Designing a nanobody against an archaeal winged helix-turn-helix transcriptional regulator

Target sequence: MNLEPGNLVIQFFSSLADKTRLKIVLSLAEKPRTVNEIHNHLGKNNLTLSAISHQLKHLSDLNIVSYEKNGKEKLFSLSENICWCILKDAFSQFGRKVKIECKKCGESRK

Starting nanobody: DVQLVESGGGLVQPGGSLRLSCAASESSISGYNMAWYRQGPGEQRELVAVITFLDGIYYADSVKGRFTISRDNAKNMVYLLMSNLRPEDTAVYYCNRLSRYPWGQGTQVTVSS

Here is the predicted structure of the unmutated complex.
């Protein structure tokens, strides 16, 4: 297996190995959100809208999140194309419960 | 190809309720984000509600508290329960997988006294 920095597996895990990006992903696991809604959910005092927008662009470029335009706003959600059981299992192993369901991986990707 | 059939529309008085149904064929919806859209006369199609593959739910501000999206993956159905309807809700309603499937015929909802 090629594990160079340009490898998509490396890029995927590297993207999730960031406190802010992981918080964004977890907030989107709960429900779809706009940039403003993510900002409000994560706490305005520590992050700017611009910073969150940059992180969302990074995640979107890697197809980790997706969005639908609704007028002037983008509504972000977790990508359907990723099996999110990876994240659920990691959190289950290390003692933190998250609201991520696994049941879709077996049904939708076949 | 996936076909989406919307139903449940009709003529209703302001303050009334309707339940829309979306039947999908040829593919399971359980792994996908499903949504309801609407298009009023002379308007562009707009997003009304989303239910994600993780059962997360989003509503447009104009319908929050009045509409309820749900899904039944075993029946391959998506629903939109519309309550306290207003004339502004008059539109053709469509379901889709976030604009990724061919659009169905939609179902007309008319709110008028």
């Amino acid at each position: 297996m090629n594990l160079e920095p340009g490898n998509l597996v490396i890029q995927f895990f590297s993207s999730l190995a960031d406190k802010t990006r992981l918080k964004i992903v977890l907030s989107l696991a709960e429900k779809p959100r706009t940039v403003n809604e993510i900002h409000n959910h994560l706490g305005k005092n520590n992050l700017t809208l611009s910073a969150i927008s940059h992180q969302l662009k990074h995640l979107s470029d890697l197809n980790i999140v997706s969005y639908e335009k609704n007028g002037k706003e983008k509504l972000f959600s977790l990508s359907e194309n990723i099996c999110w059981c990876i994240l659920k299992d990691a959190f289950s192993q290390f003692g933190r419960k998250v609201k991520i369901e696994c049941k879709k991986c077996g049904e939708s990707r076949k | 190809d996936v076909q989406l059939v919307e139903s449940g529309g009709g003529l209703v008085q302001p303050g009334g309720s309707l339940r829309l149904s979306c039947a999908a064929s040829e593919s399971s919806i359980s792994g996908y984000n499903m949504a309801w859209y609407r298009q009023g006369p002379g308007e562009q199609r707009e997003l009304v509600a989303v239910i994600t593959f993780l059962d997360g739910i989003y509503y447009a501000d104009s319908v929050k508290g009045r509409f309820t999206i749900s899904r039944d993956n075993a029946k391959n159905m998506v629903y939109l329960l519309m309550s306290n309807l207003r004339p502004e809700d008059t539109a053709v309603y469509y379901c889709n997988r976030l604009s990724r499937y061919p659009w169905g015929q939609g179902t007309q909802v008319t709110v008028s006294s």

The site spans the target's A29 to P32, the strands carrying E68, N70, L75 and S77, the loop around E80, and a stretch near E101 and K103. The nanobody meets it with all three CDRs and framework residues Y37 and L47. Numbering is sequential along each chain, not by an antibody scheme.

All structures and binding effects here are computed, and only experiments could confirm them. Each step is compared with the parent sequence, meaning the best design up to that point.

Step 1. G56S/L98H changes a CDR2 glycine that grazes the target's E30, K31 and P32, and a CDR3 leucine that brushes its E68. The pair is strongly disfavored by the calculation. No reliable bound structure emerges, so the contacts cannot say which mutation is responsible.

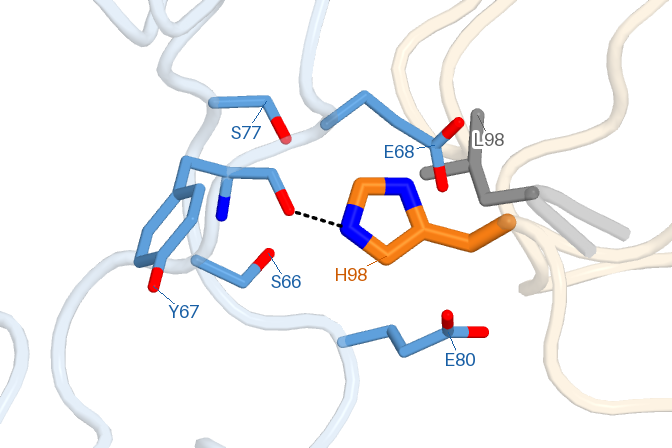
L98H near the target's Y67, E68 and S77, with the old side chain gray, the new one orange and target residues blue. Throughout, dashed lines are the polar contacts of just the one model drawn; the text counts only contacts that most of the models share.

Step 2. In S30T/L54D, the CDR1 serine hydrogen-bonds to the target's E107, and the CDR2 leucine rests against its A29 and E101. The result is a large predicted loss, with no dependable model of the complex. An aspartate beside the target's E101 could be repelled, though S30T may contribute too.

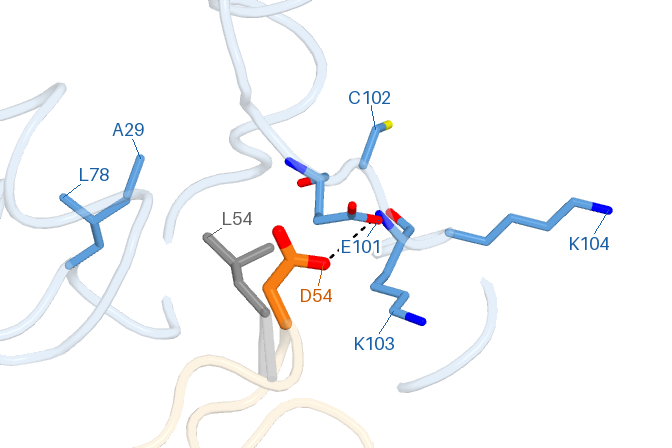
L54D with the target's A29, L78, E101 and K103.

Step 3. G56P/R97S replaces the same CDR2 glycine and a CDR3 arginine that forms a salt bridge with the target's E80. This variant is predicted to bind far worse, and its placement is uncertain. Serine cannot supply the charge and proline restricts the backbone, so either could be the cause.

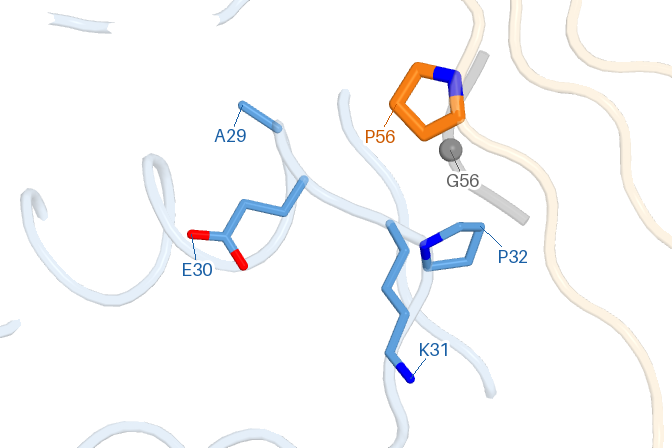
G56P beside the target's A29, E30, K31 and P32.

Step 4. Y58W enlarges a CDR2 aromatic that lies against the target's P32 and L75. Predicted affinity rises, and the mutation joins the parent sequence. Tryptophan keeps those contacts and hydrogen-bonds to the target's E37. Elsewhere, the binder's R100 gains a salt bridge to the target's E80, while the binder's Y37 loses its packing against the target's E68. The broader ring probably covers the nonpolar proline and leucine better.

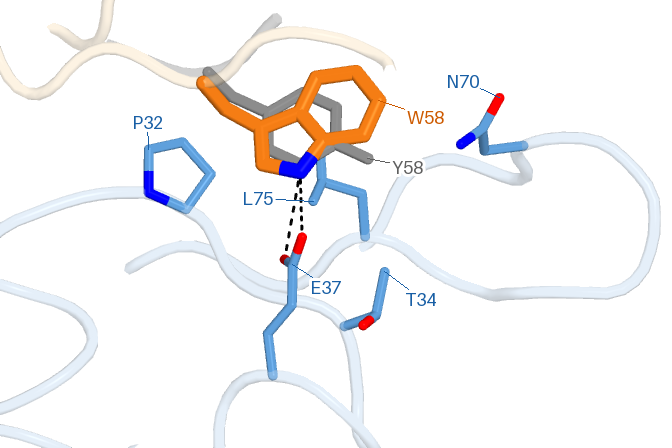
Y58W with the target's P32, E37, N70 and L75.

Step 5. F53K/L54R alters neighbors in CDR2. The phenylalanine nestles among the target's L78, S79, E80 and W84, while the leucine now only skims its A29, L78 and E101. The mutations are expected to hurt. Lysine hydrogen-bonds to the target's E80 backbone and arginine lies along its L78 and E101, but the ring's packing is gone, as is the bond from the binder's N33 to the target's S77. Losing the ring is a plausible cause, though not an isolated one.

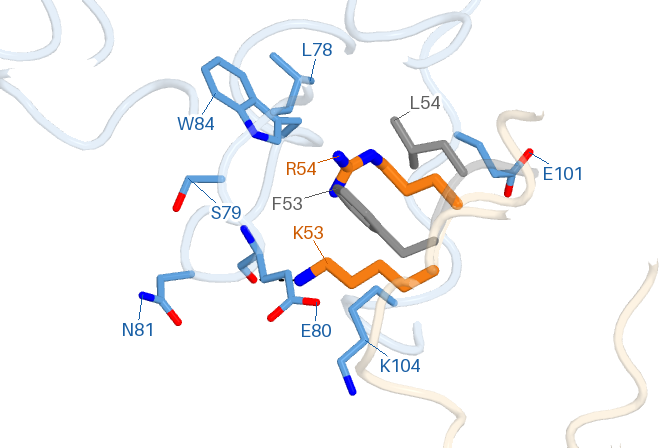
F53K/L54R among the target's L78, E80, W84 and E101.

Step 6. G56R puts a long, charged side chain where glycine lightly contacts the target's E30 to P32. The calculation disfavors it. Arginine leans on the target's E30 and K31, but the binder's V50 leaves the target's P32, and the binder's D61 ends up near the like-charged E37 of the target. Making room for a side chain here may disturb the surrounding fit.

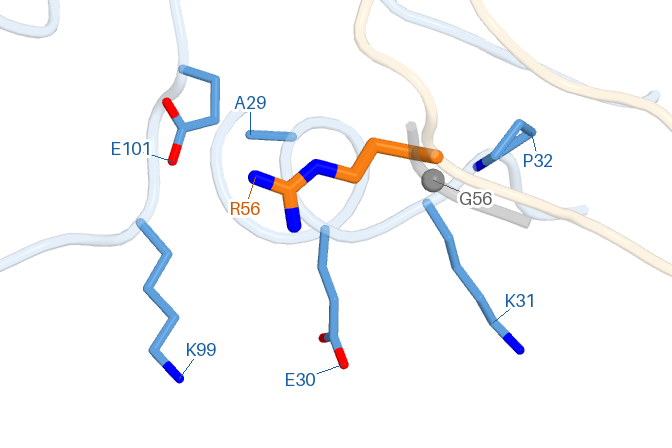
G56R next to the target's E30, K31 and P32.

Step 7. F53D/S99N swaps out the ring beside the target's L78 and W84, and a CDR3 serine hydrogen-bonded to its E68. Predicted affinity falls steeply, and no trustworthy complex is obtained. Aspartate would bring negative charge to a partly nonpolar pocket next to the target's E80, but the effect of S99N cannot be separated out.

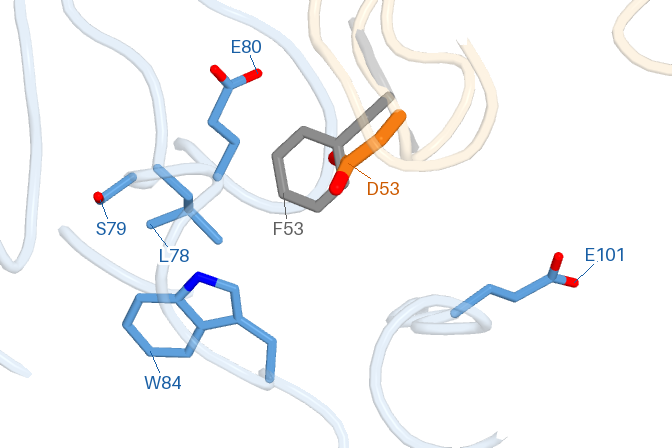
F53D with the target's L78, S79, E80 and W84.

Step 8. G31E/Y32D makes two CDR1 positions acidic. The glycine is in slight contact with the target's E80 and K104, and the tyrosine sits against that same E80. A large loss is predicted, without a credible binding arrangement. Repulsion from the target's E80 is a reasonable guess.

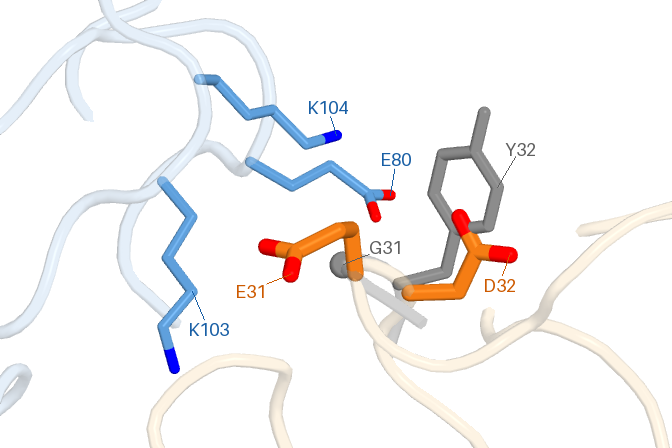
G31E/Y32D near the target's E80, K103 and K104.

Step 9. T52W/I57M changes a CDR2 threonine resting on the target's P32 and an isoleucine at the fringe of its E30 to P32. The pair is expected to hurt badly. The model finds no convincing placement, perhaps because tryptophan is too bulky for the threonine's space, although neither mutation is tested alone.

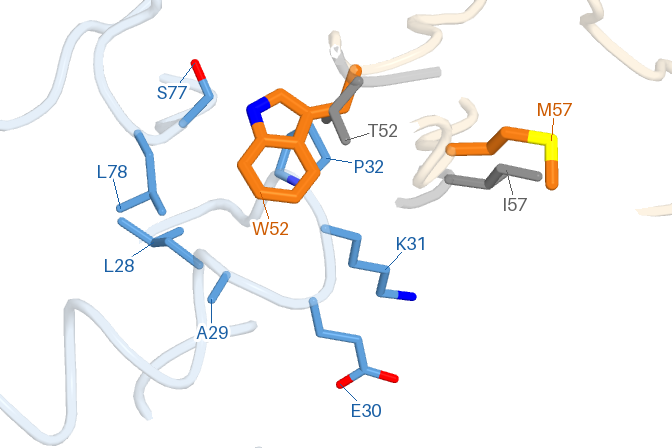
T52W/I57M with the target's A29, E30, K31 and P32.

Step 10. D55L replaces a CDR2 aspartate that forms a salt bridge with the target's K103. Predicted binding is about unchanged, so the parent sequence stays. Leucine finds no lasting partner, and the binder's F53 loses touch with the target's L78. The salt bridge seems to be worth little, as is common for ion pairs exposed to water.

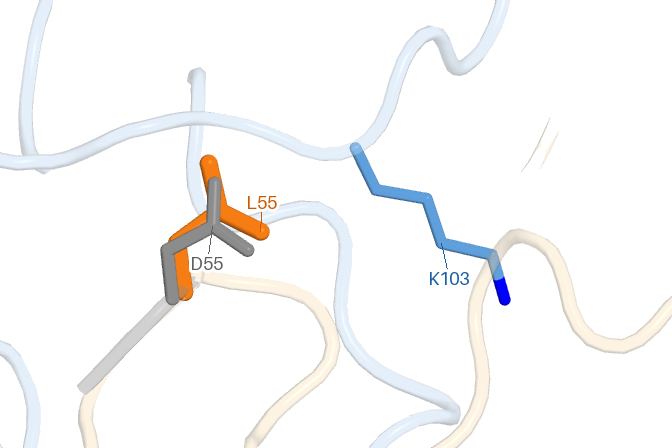
D55L and the target's K103.

Step 11. Y32L/F53Y changes the tyrosine against the target's E80 and the phenylalanine among its L78, S79, E80 and W84. This is a predicted gain, and both mutations are carried forward. The binder's L32 only brushes the target, but Y53 fits against the target's S79, E80, I82 and W84, hydrogen-bonding to W84 and to the backbone of S79 and I82. The binder's G31 gains a backbone-to-backbone bond with the target's N81, and the binder's N33 switches from the target's S77 to its L78 backbone. The new hydroxyl looks like the main reason, but this step cannot divide the credit.

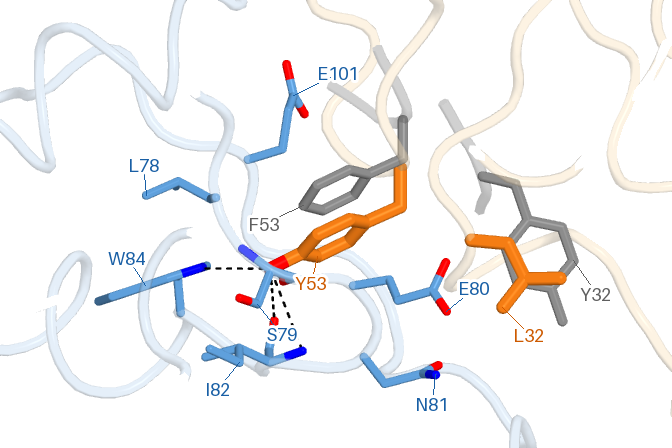
Y32L/F53Y with the target's S79, E80, N81, I82 and W84.

Step 12. N33K/G56H replaces the CDR1 asparagine bonded to the target's L78 backbone and E80, along with the glycine near its E30 to P32. The calculation strongly disfavors the pair. Lysine adds hydrogen bonds to the target's S66 and S77, and histidine bonds to its E101 and the backbone of A29 and E30. However, the nanobody shifts, breaking the links from its G31, V50 and Y53 to the target's N81, P32 and S79, respectively. The new bonds apparently do not repay the disrupted fit.

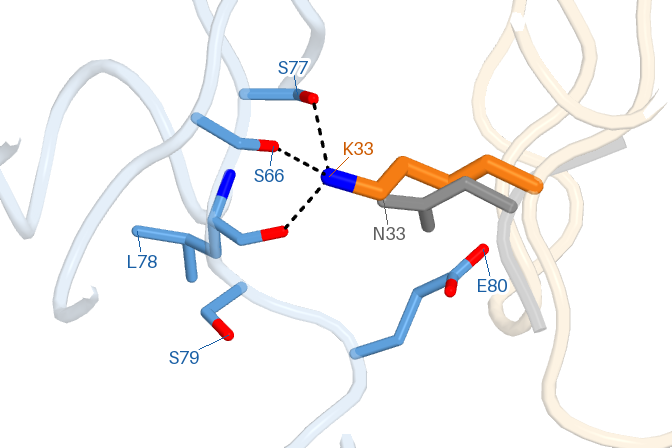
N33K with the target's S66, S77, L78 and E80.

Step 13. Y53W exchanges the tyrosine bonded to the target's S79, I82 and W84 for a larger aromatic. Predicted affinity falls sharply. Tryptophan lies against the target's W84 and K103 and makes none of those hydrogen bonds. Ring shape and a well-placed hydroxyl seem to matter more than size.

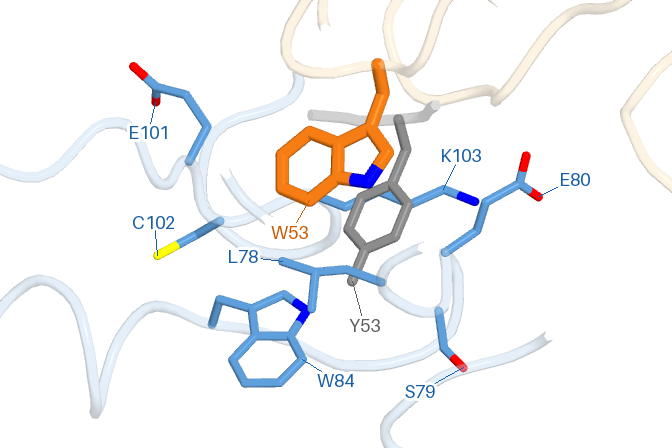
Y53W near the target's E80, W84 and K103.

Step 14. Y53F/I57L takes the hydroxyl off that tyrosine and changes the isoleucine skimming the target's E30 to P32. The variant is predicted to bind much worse. Phenylalanine contacts the target's L78, E80 and W84 without hydrogen bonding, and the binder's G31 lets go of the target's N81. Since leucine remains peripheral, the missing hydroxyl is the likelier cause.

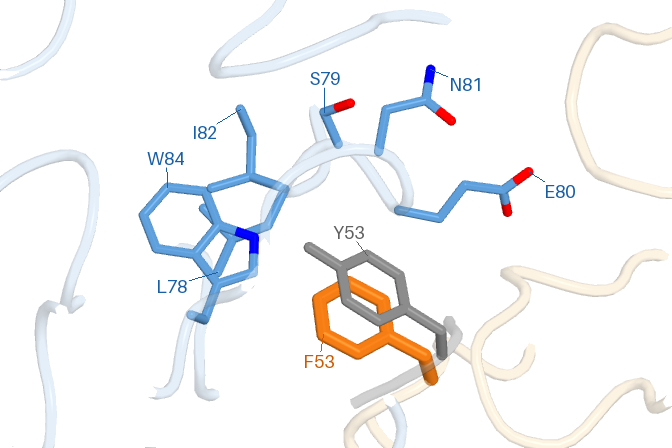
Y53F with the target's L78, S79, E80, I82 and W84.

Step 15. L54W enlarges the leucine lying against the target's A29 and E101. The predicted loss is large. Tryptophan keeps those contacts, reaches the target's L78 and bonds to its A29 backbone, and the binder's K64 gains a salt bridge to the target's E37. Yet the binder's G31, N33 and Y53 lose their bonds to the backbone of the target's N81, L78 and S79, respectively. The extra bulk probably levers the nanobody off that loop.

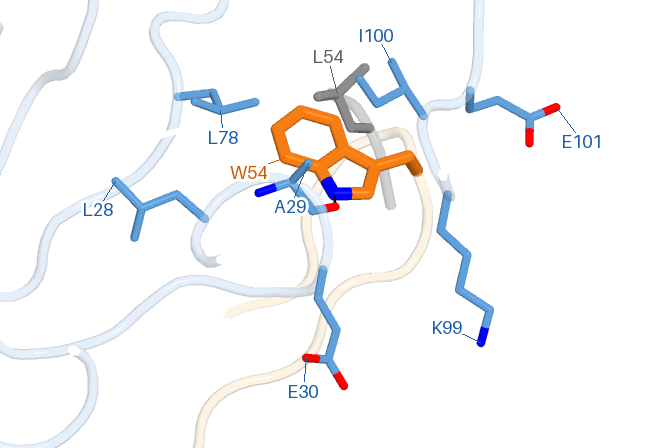
L54W among the target's A29, L78 and E101.

Step 16. I57E places a charge where isoleucine just reaches the target's E30 to P32. The calculation is essentially indifferent, and the mutation is not kept. Glutamate makes equally slight contact, suggesting that this side chain contributes little to the interface.

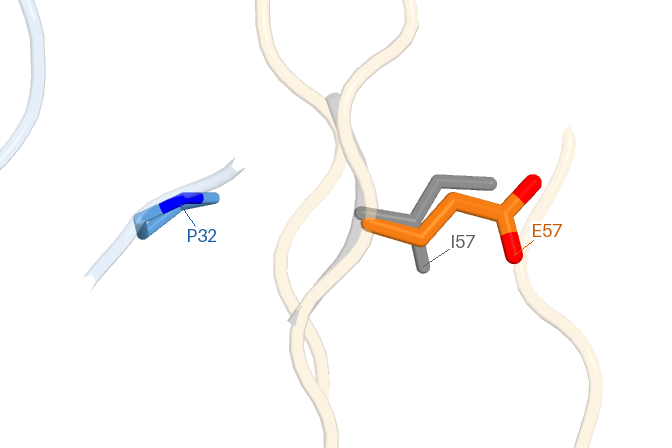
I57E near the target's P32.

Step 17. Y53F/W58Y restores both starting aromatics, replacing the tyrosine bonded to the target's S79, I82 and W84 and the tryptophan covering its P32, N70 and L75. The combination is heavily disfavored by the calculation. The binder's Y58 still meets the target's P32 and L75 and bonds to its N70, but position 53 loses its hydrogen bonds and the G31 link to the target's N81 breaks. Both reversions may contribute, in line with steps 4 and 14.

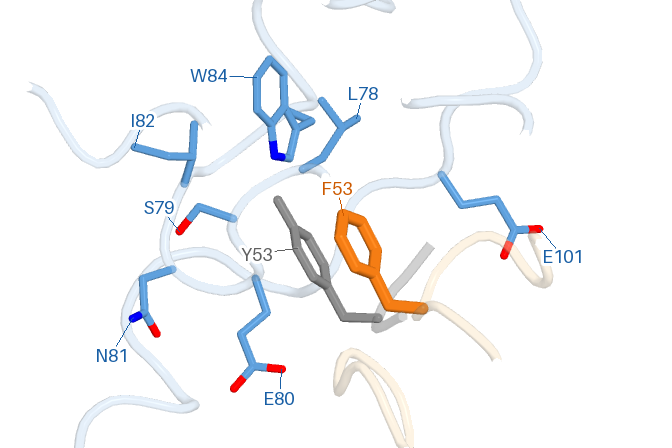
Y53F beside the target's S79, E80, N81, I82 and W84.

Step 18. Y53T substitutes a short, hydroxyl-bearing side chain for the tyrosine that reaches the target's I82 and W84. It is expected to hurt greatly. Threonine contacts only the target's E80, and the binder's G31 again parts from the target's N81. The ring is probably needed both to fill the pocket and to carry the hydroxyl deep enough.

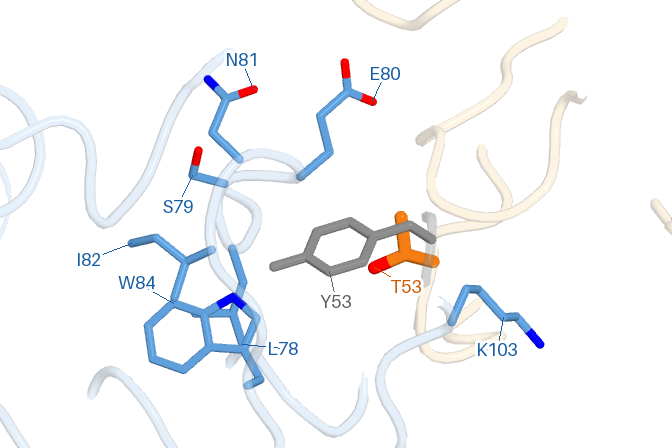
Y53T with the target's S79, E80, I82 and W84.

Step 19. G31P replaces the glycine whose backbone bonds to that of the target's N81. Predicted affinity falls. The bond disappears, and proline merely grazes the target's E80. Proline has no backbone NH and allows fewer conformations, either of which could explain the loss.

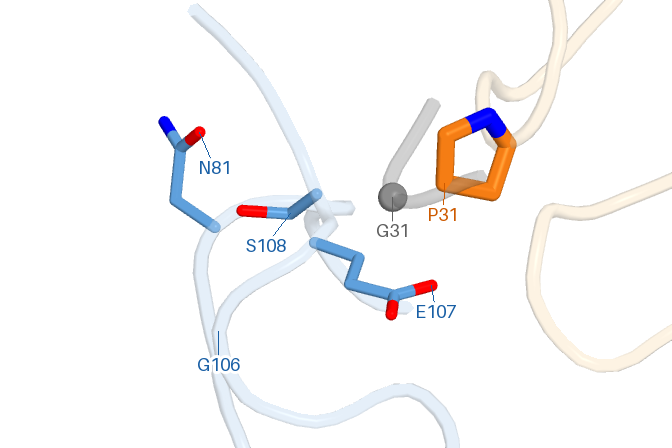
G31P near the target's N81 and E107.

The best design overall is the one from step 11. It carries Y32L/F53Y/Y58W and is predicted to bind far better than the starting nanobody, with a confidently modelled interface.

Final sequence: DVQLVESGGGLVQPGGSLRLSCAASESSISGLNMAWYRQGPGEQRELVAVITYLDGIWYADSVKGRFTISRDNAKNMVYLLMSNLRPEDTAVYYCNRLSRYPWGQGTQVTVSS

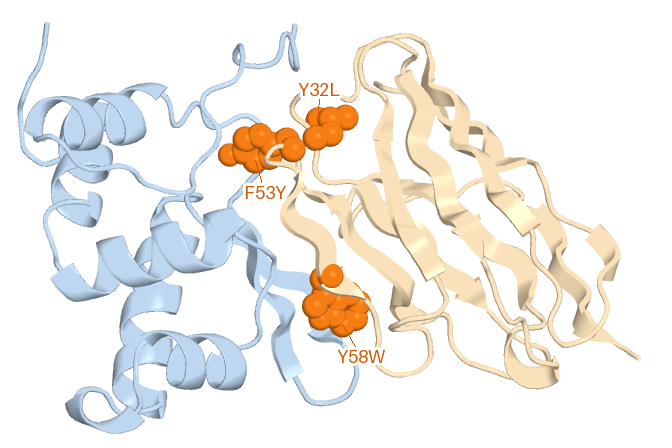
The whole final complex, with the target pale blue, the binder pale orange and the side chains that differ from the start as orange spheres.

So what does this target want? The predictions favor a close fit to its loop from L78 to W84. Tyrosine at binder position 53 supplies both a ring and a hydroxyl there, supported by backbone hydrogen bonds involving the binder's G31 and N33. They also favor tryptophan at binder position 58 over the target's P32, N70 and L75, with the compact V50 and T52 alongside and a moderate-sized leucine at 54.

The target's acidic residues have complementary partners in the final model: its E80 pairs with the binder's R97 and R100, and its E68 hydrogen-bonds to the binder's Y37 and S99. None of these is tested by a single mutation. Binder positions 55 and 57 each tolerate the one substitution tried alone.

The predictions argue against replacing the binder's Y53, adding bulk at 54, putting proline at 31 or giving position 56 a side chain. They also disfavor new acidic residues facing the target's E80 or E101, though that evidence comes only from paired mutations. Extra contacts are not expected to help when they cost the hydrogen bonds to the target's L78 to I82 backbone.